# Mutating a nanobody against a Bacteroidota DUF4143 protein

The target is a DUF4143 domain-containing protein from Bacteroidota, or possibly one domain of it. The site is a largely hydrophobic patch formed by one helical face and the neighbouring strand and loop residues.

Target sequence: MQSSAEVDILYPHQGIVIPIEIKSGSTGSLKSLHQFIDVSDHPYAIRMYAGKFNLERAMTPGKKPYLLLNLPYYLGTLLPLYAEWLITQKL

Starting nanobody: QVQLVESGGGLVQPGGSLRLSCAASRSVSDFEYVGWYRQAPGKERESVASHFVGDIIYYADSVKGRFTISRDNAKNTVYLQMNSLKPEDTAVYYCTTTTGDDRPSSWGQGTQVTVSS

Computed backbone of the complex, before any changes:
Amino acid sequence: MQSSAEVDILYPHQGIVIPIEIKSGSTGSLKSLHQFIDVSDHPYAIRMYAGKFNLERAMTPGKKPYLLLNLPYYLGTLLPLYAEWLITQKL
Amino acid sequence: QVQLVESGGGLVQPGGSLRLSCAASRSVSDFEYVGWYRQAPGKERESVASHFVGDIIYYADSVKGRFTISRDNAKNTVYLQMNSLKPEDTAVYYCTTTTGDDRPSSWGQGTQVTVSS
Repeated sequence: MQSSAEVDILYPHQGIVIPIEIKSGSTGSLKSLHQFIDVSDHPYAIRMYAGKFNLERAMTPGKKPYLLLNLPYYLGTLLPLYAEWLITQKL
Repeated sequence: QVQLVESGGGLVQPGGSLRLSCAASRSVSDFEYVGWYRQAPGKERESVASHFVGDIIYYADSVKGRFTISRDNAKNTVYLQMNSLKPEDTAVYYCTTTTGDDRPSSWGQGTQVTVSS
């Protein structure tokens, strides 16, 4: 149970905690991120990866909708800006 | 504090075009983020287009390919070019920015866009 909620970064922002997963290869699991979202009061998550900037409307295996910000690694120093923007987005 | 004034709205037929302007009280080159939002009667305000520092641009799926956000540093103005307009684009459009604040600042009066035959 505890291991299933271990995301790479827990980022506190504006009174909520945004789970952040870092994808290190061509494959990567969002299992821990999904487990965190399933018990969260908010629908926001971030995945840092080597792809393009993209905001994705996603769903956990438990059928909980959430917003997943796919953030290119080179934008990581701007995380506070993107987190603030993300929480203004609606499902 | 940045003051933003929207203009350029109007009545247009479906398939038409409009260019919205957002005049700023300070240099638009200083903005880390500029965005256009819209609100239709009885609906929540929704993000339409976002332009971050470093030329990262996001468009809502409903407007992707039809709307273009841009900045003109010489005129201290942000634009939203809206092409192929549809009745569902009818809304009051607002611009907003951040220059170090964590949230968009206050919302002004906006500019009305009405797409109707």

All structures and binding outcomes here are computed predictions, not measurements. Numbering is sequential along each chain rather than following an antibody scheme.

The target's helix presents Leu81, Tyr82, Glu84, Trp85 and Thr88, with Phe53, Leu55, Leu75 and Leu78 nearby. The nanobody meets this surface with its three CDR loops and with framework Tyr37, which hydrogen-bonds to target Thr88. Each variant is made from the best design so far and compared with it, and a mutation is kept only if predicted binding improves.

## Y58M

Binder Tyr58, in CDR2, rests against target Phe53, Leu55 and Trp85. With Y58M, the nanobody likely ranks far below the starting design. The variant cannot be placed reliably, so its contacts are unknown. Methionine is hydrophobic, but probably cannot replace a broad, rigid ring.

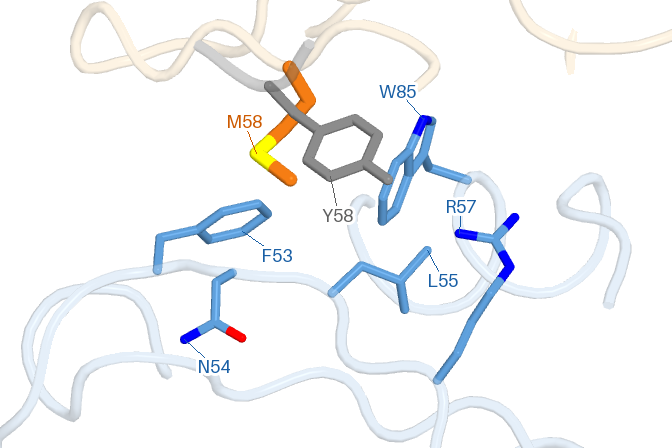
Y58M near target Phe53, Leu55 and Trp85, with the old side chain gray, the new one orange and target residues blue. Dashes in these pictures mark polar contacts in a single prediction; the text follows the consensus of the predictions, so the two can differ.

## D55G

Binder Asp55, also in CDR2, makes no lasting contact with the target. Given D55G, the nanobody is predicted to bind more strongly, and the mutation is carried forward. Glycine makes no lasting contact either, so contacts don't explain the gain. It may ease the CDR2 turn, since it allows backbone angles that strain other residues.

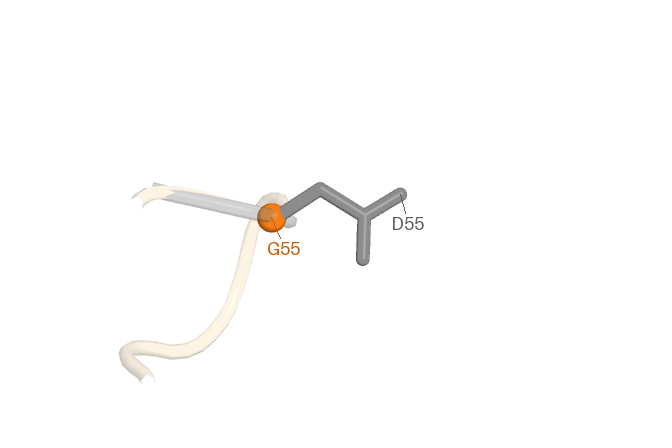
D55G, with no target residue close enough to draw.

## S105R

In CDR3, binder Ser105 has no consistent partner on the target. Should the binder carry S105R, its predicted affinity falls. The arginine only grazes target Glu84, Trp85 and Thr88, perhaps too little to repay crowding a long, charged side chain against the interface.

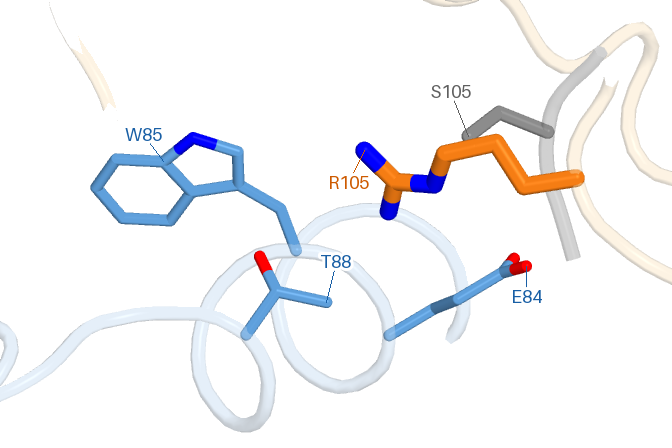
S105R beside target Glu84, Trp85 and Thr88.

## F52E

Binder Phe52, in CDR2, nestles against target Leu81, Tyr82 and Trp85. With F52E, modelled binding deteriorates sharply versus the best design so far. No dependable binding mode emerges. The swap likely costs twice, removing a ring and putting a negative charge among hydrophobic side chains.

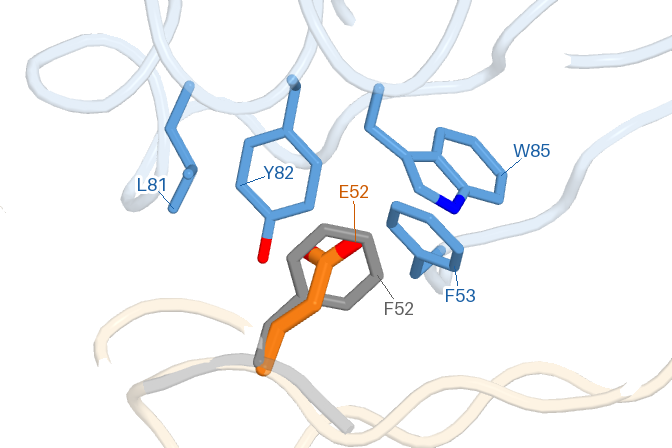
F52E laid onto the earlier pose, near target Leu81, Tyr82 and Trp85.

## T98L

Binder Thr98, in CDR3, touches target Leu81. The short version for T98L: likely better binding, so it joins D55G in the best design so far.

The leucine lies against target Glu84 and Trp85, while binder Thr99 gains contact with target Leu81 and Glu84. A larger nonpolar side chain plausibly covers more of the tryptophan and the glutamate's carbon chain, helping CDR3 settle along the helix.

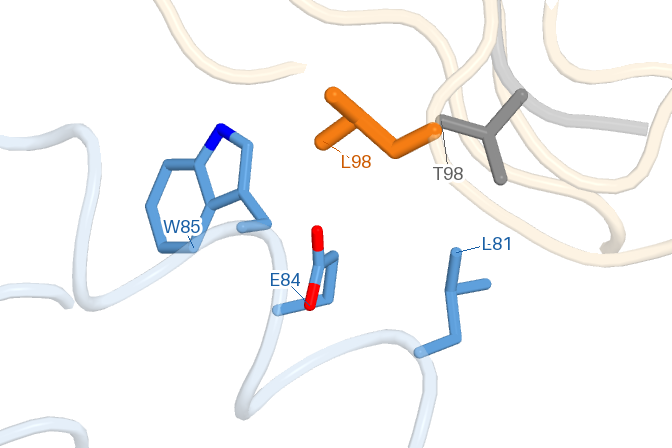
T98L with target Leu81, Glu84 and Trp85.

## F52Q

This variant puts a neutral amide where binder Phe52 meets target Leu81, Tyr82 and Trp85. With F52Q, the nanobody likely ranks far below the best design so far, and its placement is uncertain. Since glutamine is uncharged, the lost ring looks like a better explanation for both it and glutamate than charge alone.

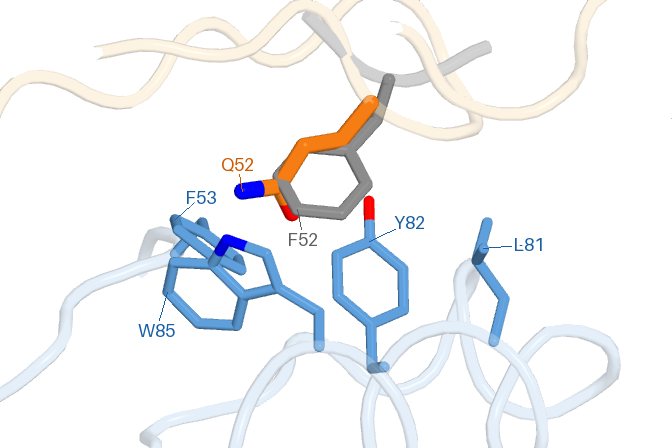
F52Q laid onto the earlier pose, near target Leu81, Tyr82 and Trp85.

## G100A

Binder Gly100 sits in CDR3 without a stable target contact. Add a methyl group through G100A, and the nanobody is expected to bind much less strongly.

Alanine finds no partner either. Meanwhile, binder Thr99 loses target Leu81 and Glu84, and binder Val53 loses target Leu78. The glycine may permit a loop shape that seats the other residues.

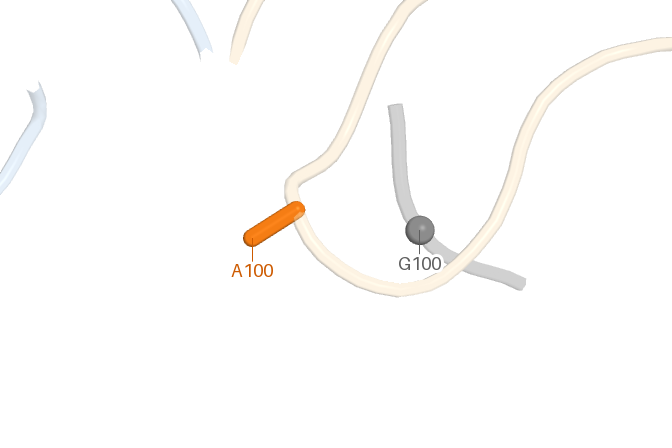
G100A, with no target residue within drawing range.

## D102G

Binder Asp102 is another CDR3 residue with no regular hold on the target. Should the binder carry D102G, its computed affinity drops steeply. The variant has no reliable pose, and direct contacts don't account for the loss. Glycine here might leave the loop too flexible.

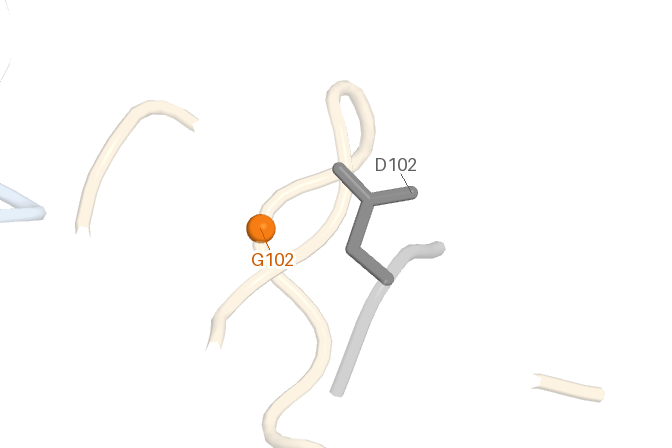
D102G laid onto the earlier pose, with no target residue nearby.

## Y58L

Here a branched aliphatic side chain replaces binder Tyr58, the ring against target Phe53, Leu55 and Trp85. With Y58L, predicted binding deteriorates badly, and no convincing complex forms. As with methionine, hydrophobicity without the flat shape seems insufficient.

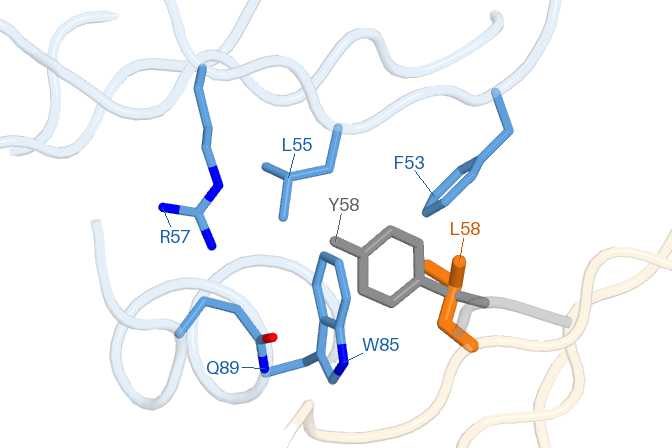
Y58L beside target Phe53, Leu55 and Trp85.

## Y58G

This mutation removes the side chain with which binder Tyr58 reaches target Phe53, Leu55 and Trp85. In short, Y58G likely means far worse binding. The pose is unresolved, but glycine presumably leaves that patch uncovered and may loosen the binder's backbone.

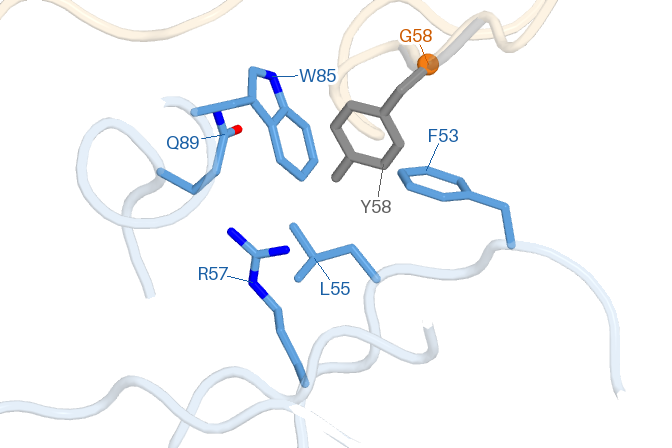
Y58G laid onto the earlier pose, near target Phe53, Leu55 and Trp85.

## S50R

Binder Ser50, in CDR2, both touches target Trp85 and hydrogen-bonds to it. With S50R, the nanobody likely ranks far below the best design so far. It cannot be positioned with confidence. Arginine is probably too bulky for this spot, and it cannot accept a hydrogen bond from the indole NH as serine can.

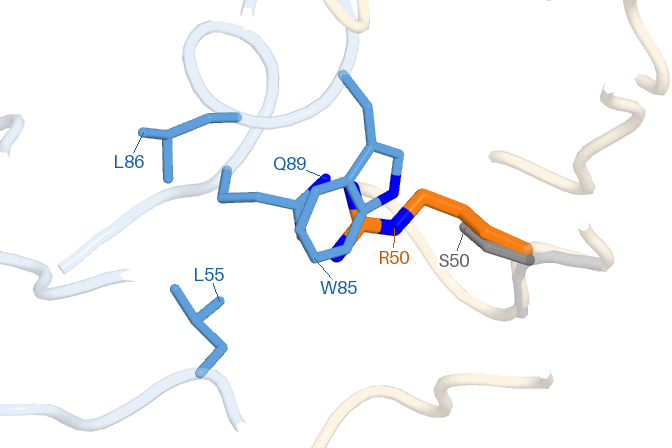
S50R laid onto the earlier pose, near target Leu55, Trp85, Leu86 and Gln89.

## Y33L

Binder Tyr33, in CDR1, leans on target Leu81 and Trp85. With Y33L, the nanobody is predicted to bind much more weakly. There is no trustworthy pose to inspect, but leucine may lack the reach and flat face to span both helix residues.

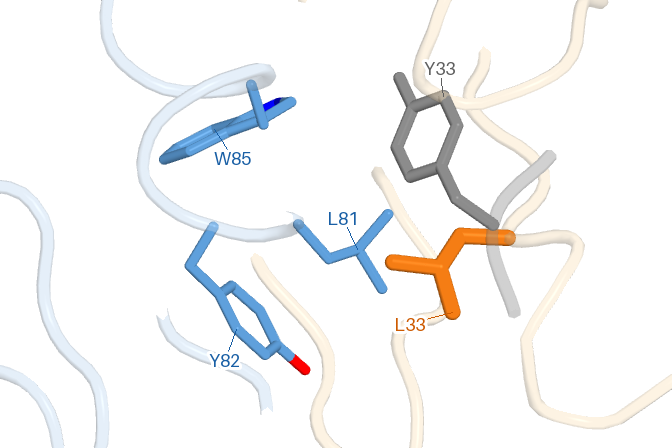
Y33L beside target Leu81, Tyr82 and Trp85.

## R103Y

In the best design so far, binder Arg103 of CDR3 forms a salt bridge with target Glu84. Should the binder carry R103Y, its affinity is expected to fall.

The tyrosine rests on target Thr88 instead, and binder Thr99 loses target Leu81 and Glu84. The new contact apparently doesn't compensate for a charge pair that may also hold CDR3 against the helix.

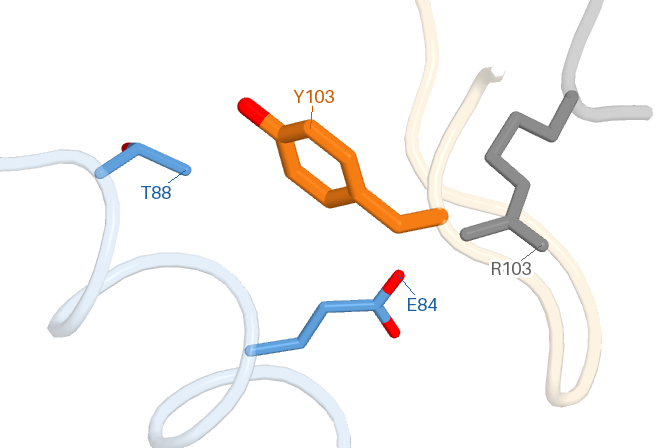
R103Y near target Glu84 and Thr88, with the old binder laid onto the new pose.

## E32D

Binder Glu32, in CDR1, just brushes target Leu78 and Leu81. With E32D, which keeps the charge and removes one methylene, modelled binding deteriorates sharply. No clear pose remains. Such light contacts hardly explain the loss, though aspartate might shift the backbone next to binder Tyr33.

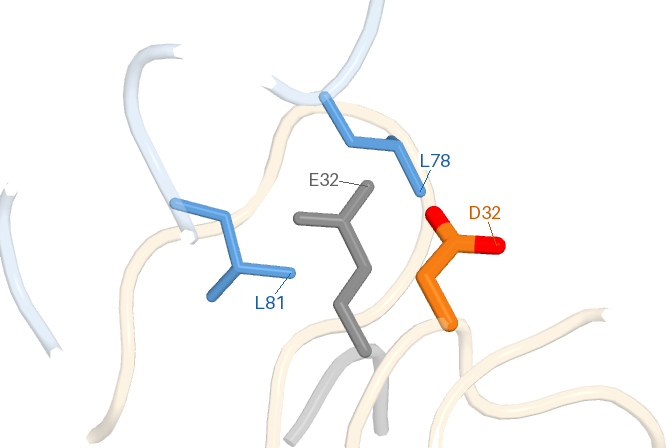
E32D beside target Leu78 and Leu81.

## Y33K

A flexible, positive side chain now replaces binder Tyr33, which contacts target Leu81 and Trp85. The short version for Y33K: likely much worse binding. The complex is poorly defined. Like leucine, lysine gives up the ring, and burying its charge could add a further cost.

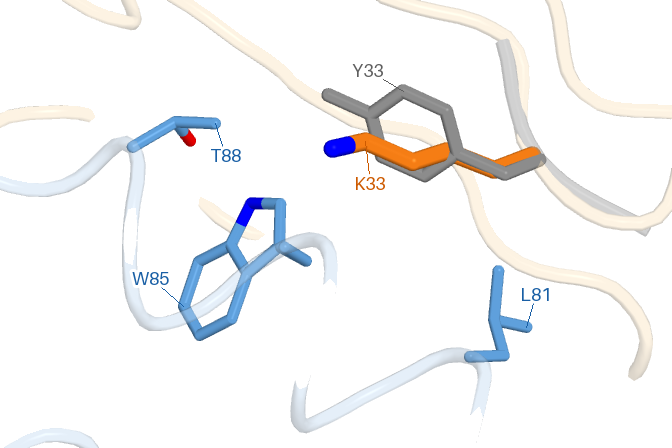
Y33K laid onto the earlier pose, near target Leu81, Trp85 and Thr88.

## Y58Q

Binder Tyr58, spanning target Phe53, Leu55 and Trp85, becomes a polar amide. With Y58Q, the nanobody likely ranks far below the best design so far.

Glutamine still reaches target Trp85 but loses Phe53 and Leu55. Together with methionine, leucine and glycine, this suggests that the ring's job is to bridge the helix and the patch beside it.

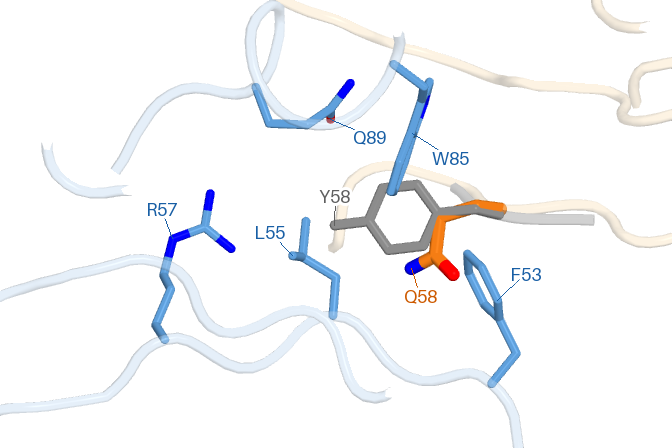
Y58Q with target Phe53, Leu55 and Trp85.

## F52M

This swap keeps a nonpolar side chain where binder Phe52 meets target Leu81, Tyr82 and Trp85. Given F52M, the nanobody is predicted to bind far less strongly.

It adopts a different pose, in which methionine touches target Leu81 and Tyr82 but misses Trp85. Acidic, polar and nonpolar replacements all fare poorly, which points to aromatic shape as the important property.

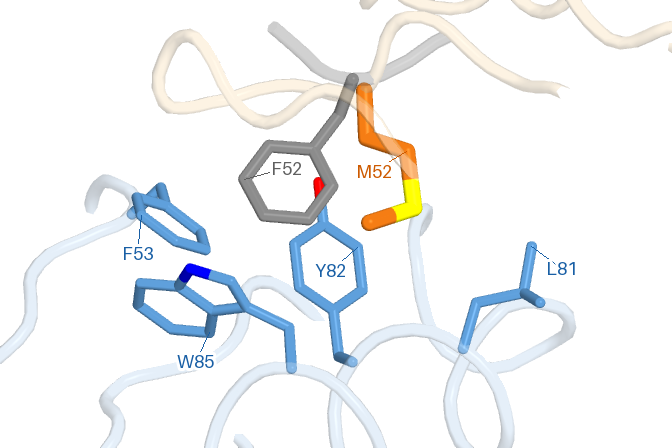
F52M with target Leu81, Tyr82 and Trp85.

## V28I

Binder Val28, in CDR1, has no persistent target contact. Should the binder carry V28I, its predicted affinity falls a long way, and its placement becomes unreliable. Contacts offer no explanation, although the extra methyl group could disturb packing within CDR1.

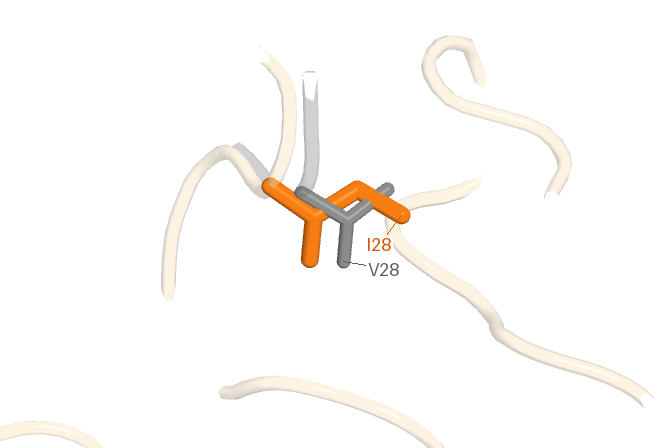
V28I laid onto the earlier pose, with no target residue close enough to show.

## S50L

Leucine replaces binder Ser50, the close neighbour and hydrogen-bond partner of target Trp85. With S50L, computed binding deteriorates severely, leaving no credible pose. Leucine and arginine both add bulk and remove the hydroxyl, so either change, or both, could be responsible.

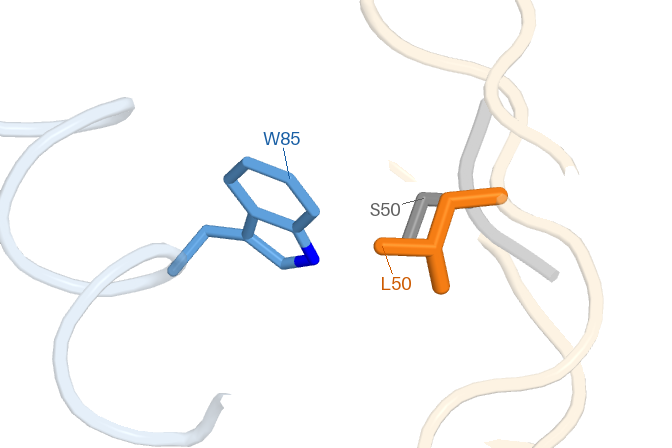
S50L beside target Trp85.

## The final design: D55G+T98L

The best design overall is D55G+T98L. It is predicted to bind far better than the starting nanobody, with moderate confidence in the modelled interface.

Final sequence: QVQLVESGGGLVQPGGSLRLSCAASRSVSDFEYVGWYRQAPGKERESVASHFVGGIIYYADSVKGRFTISRDNAKNTVYLQMNSLKPEDTAVYYCTTLTGDDRPSSWGQGTQVTVSS

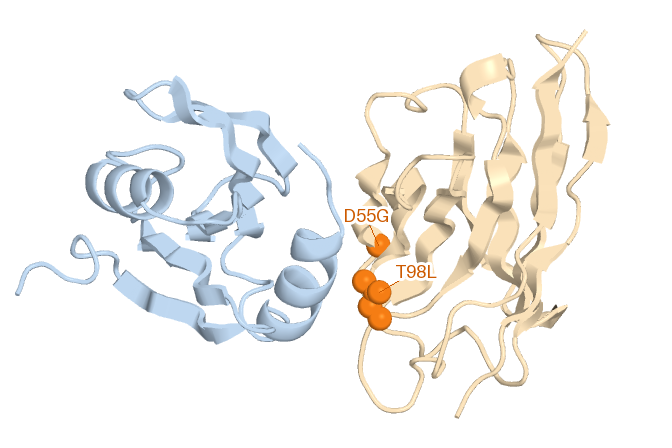
The final complex, with the target pale blue, the binder pale orange and the D55G+T98L positions as orange spheres.

## What this target wants from a binder

The predictions favor surrounding target Trp85 with the aromatic rings of binder Tyr33, Phe52 and Tyr58, a small hydrogen-bonding Ser50 and a hydrophobic Leu98. Around that core, binder Val53 covers target Leu78, binder Ile56 covers target Phe53 and Leu75, and binder Thr99 lies along the helix. The favored design also keeps polar links from binder Tyr37 to target Thr88 and from binder Arg103 to target Glu84.

On the binder, the predictions argue against non-aromatic replacements for those core rings, bulk at position 50, arginine at 105 and giving up the salt bridge. Loop residues with little or no target contact also appear to matter: glycine is favored at 55 and 100 but not at 102, and even the conservative V28I and E32D carry large predicted costs.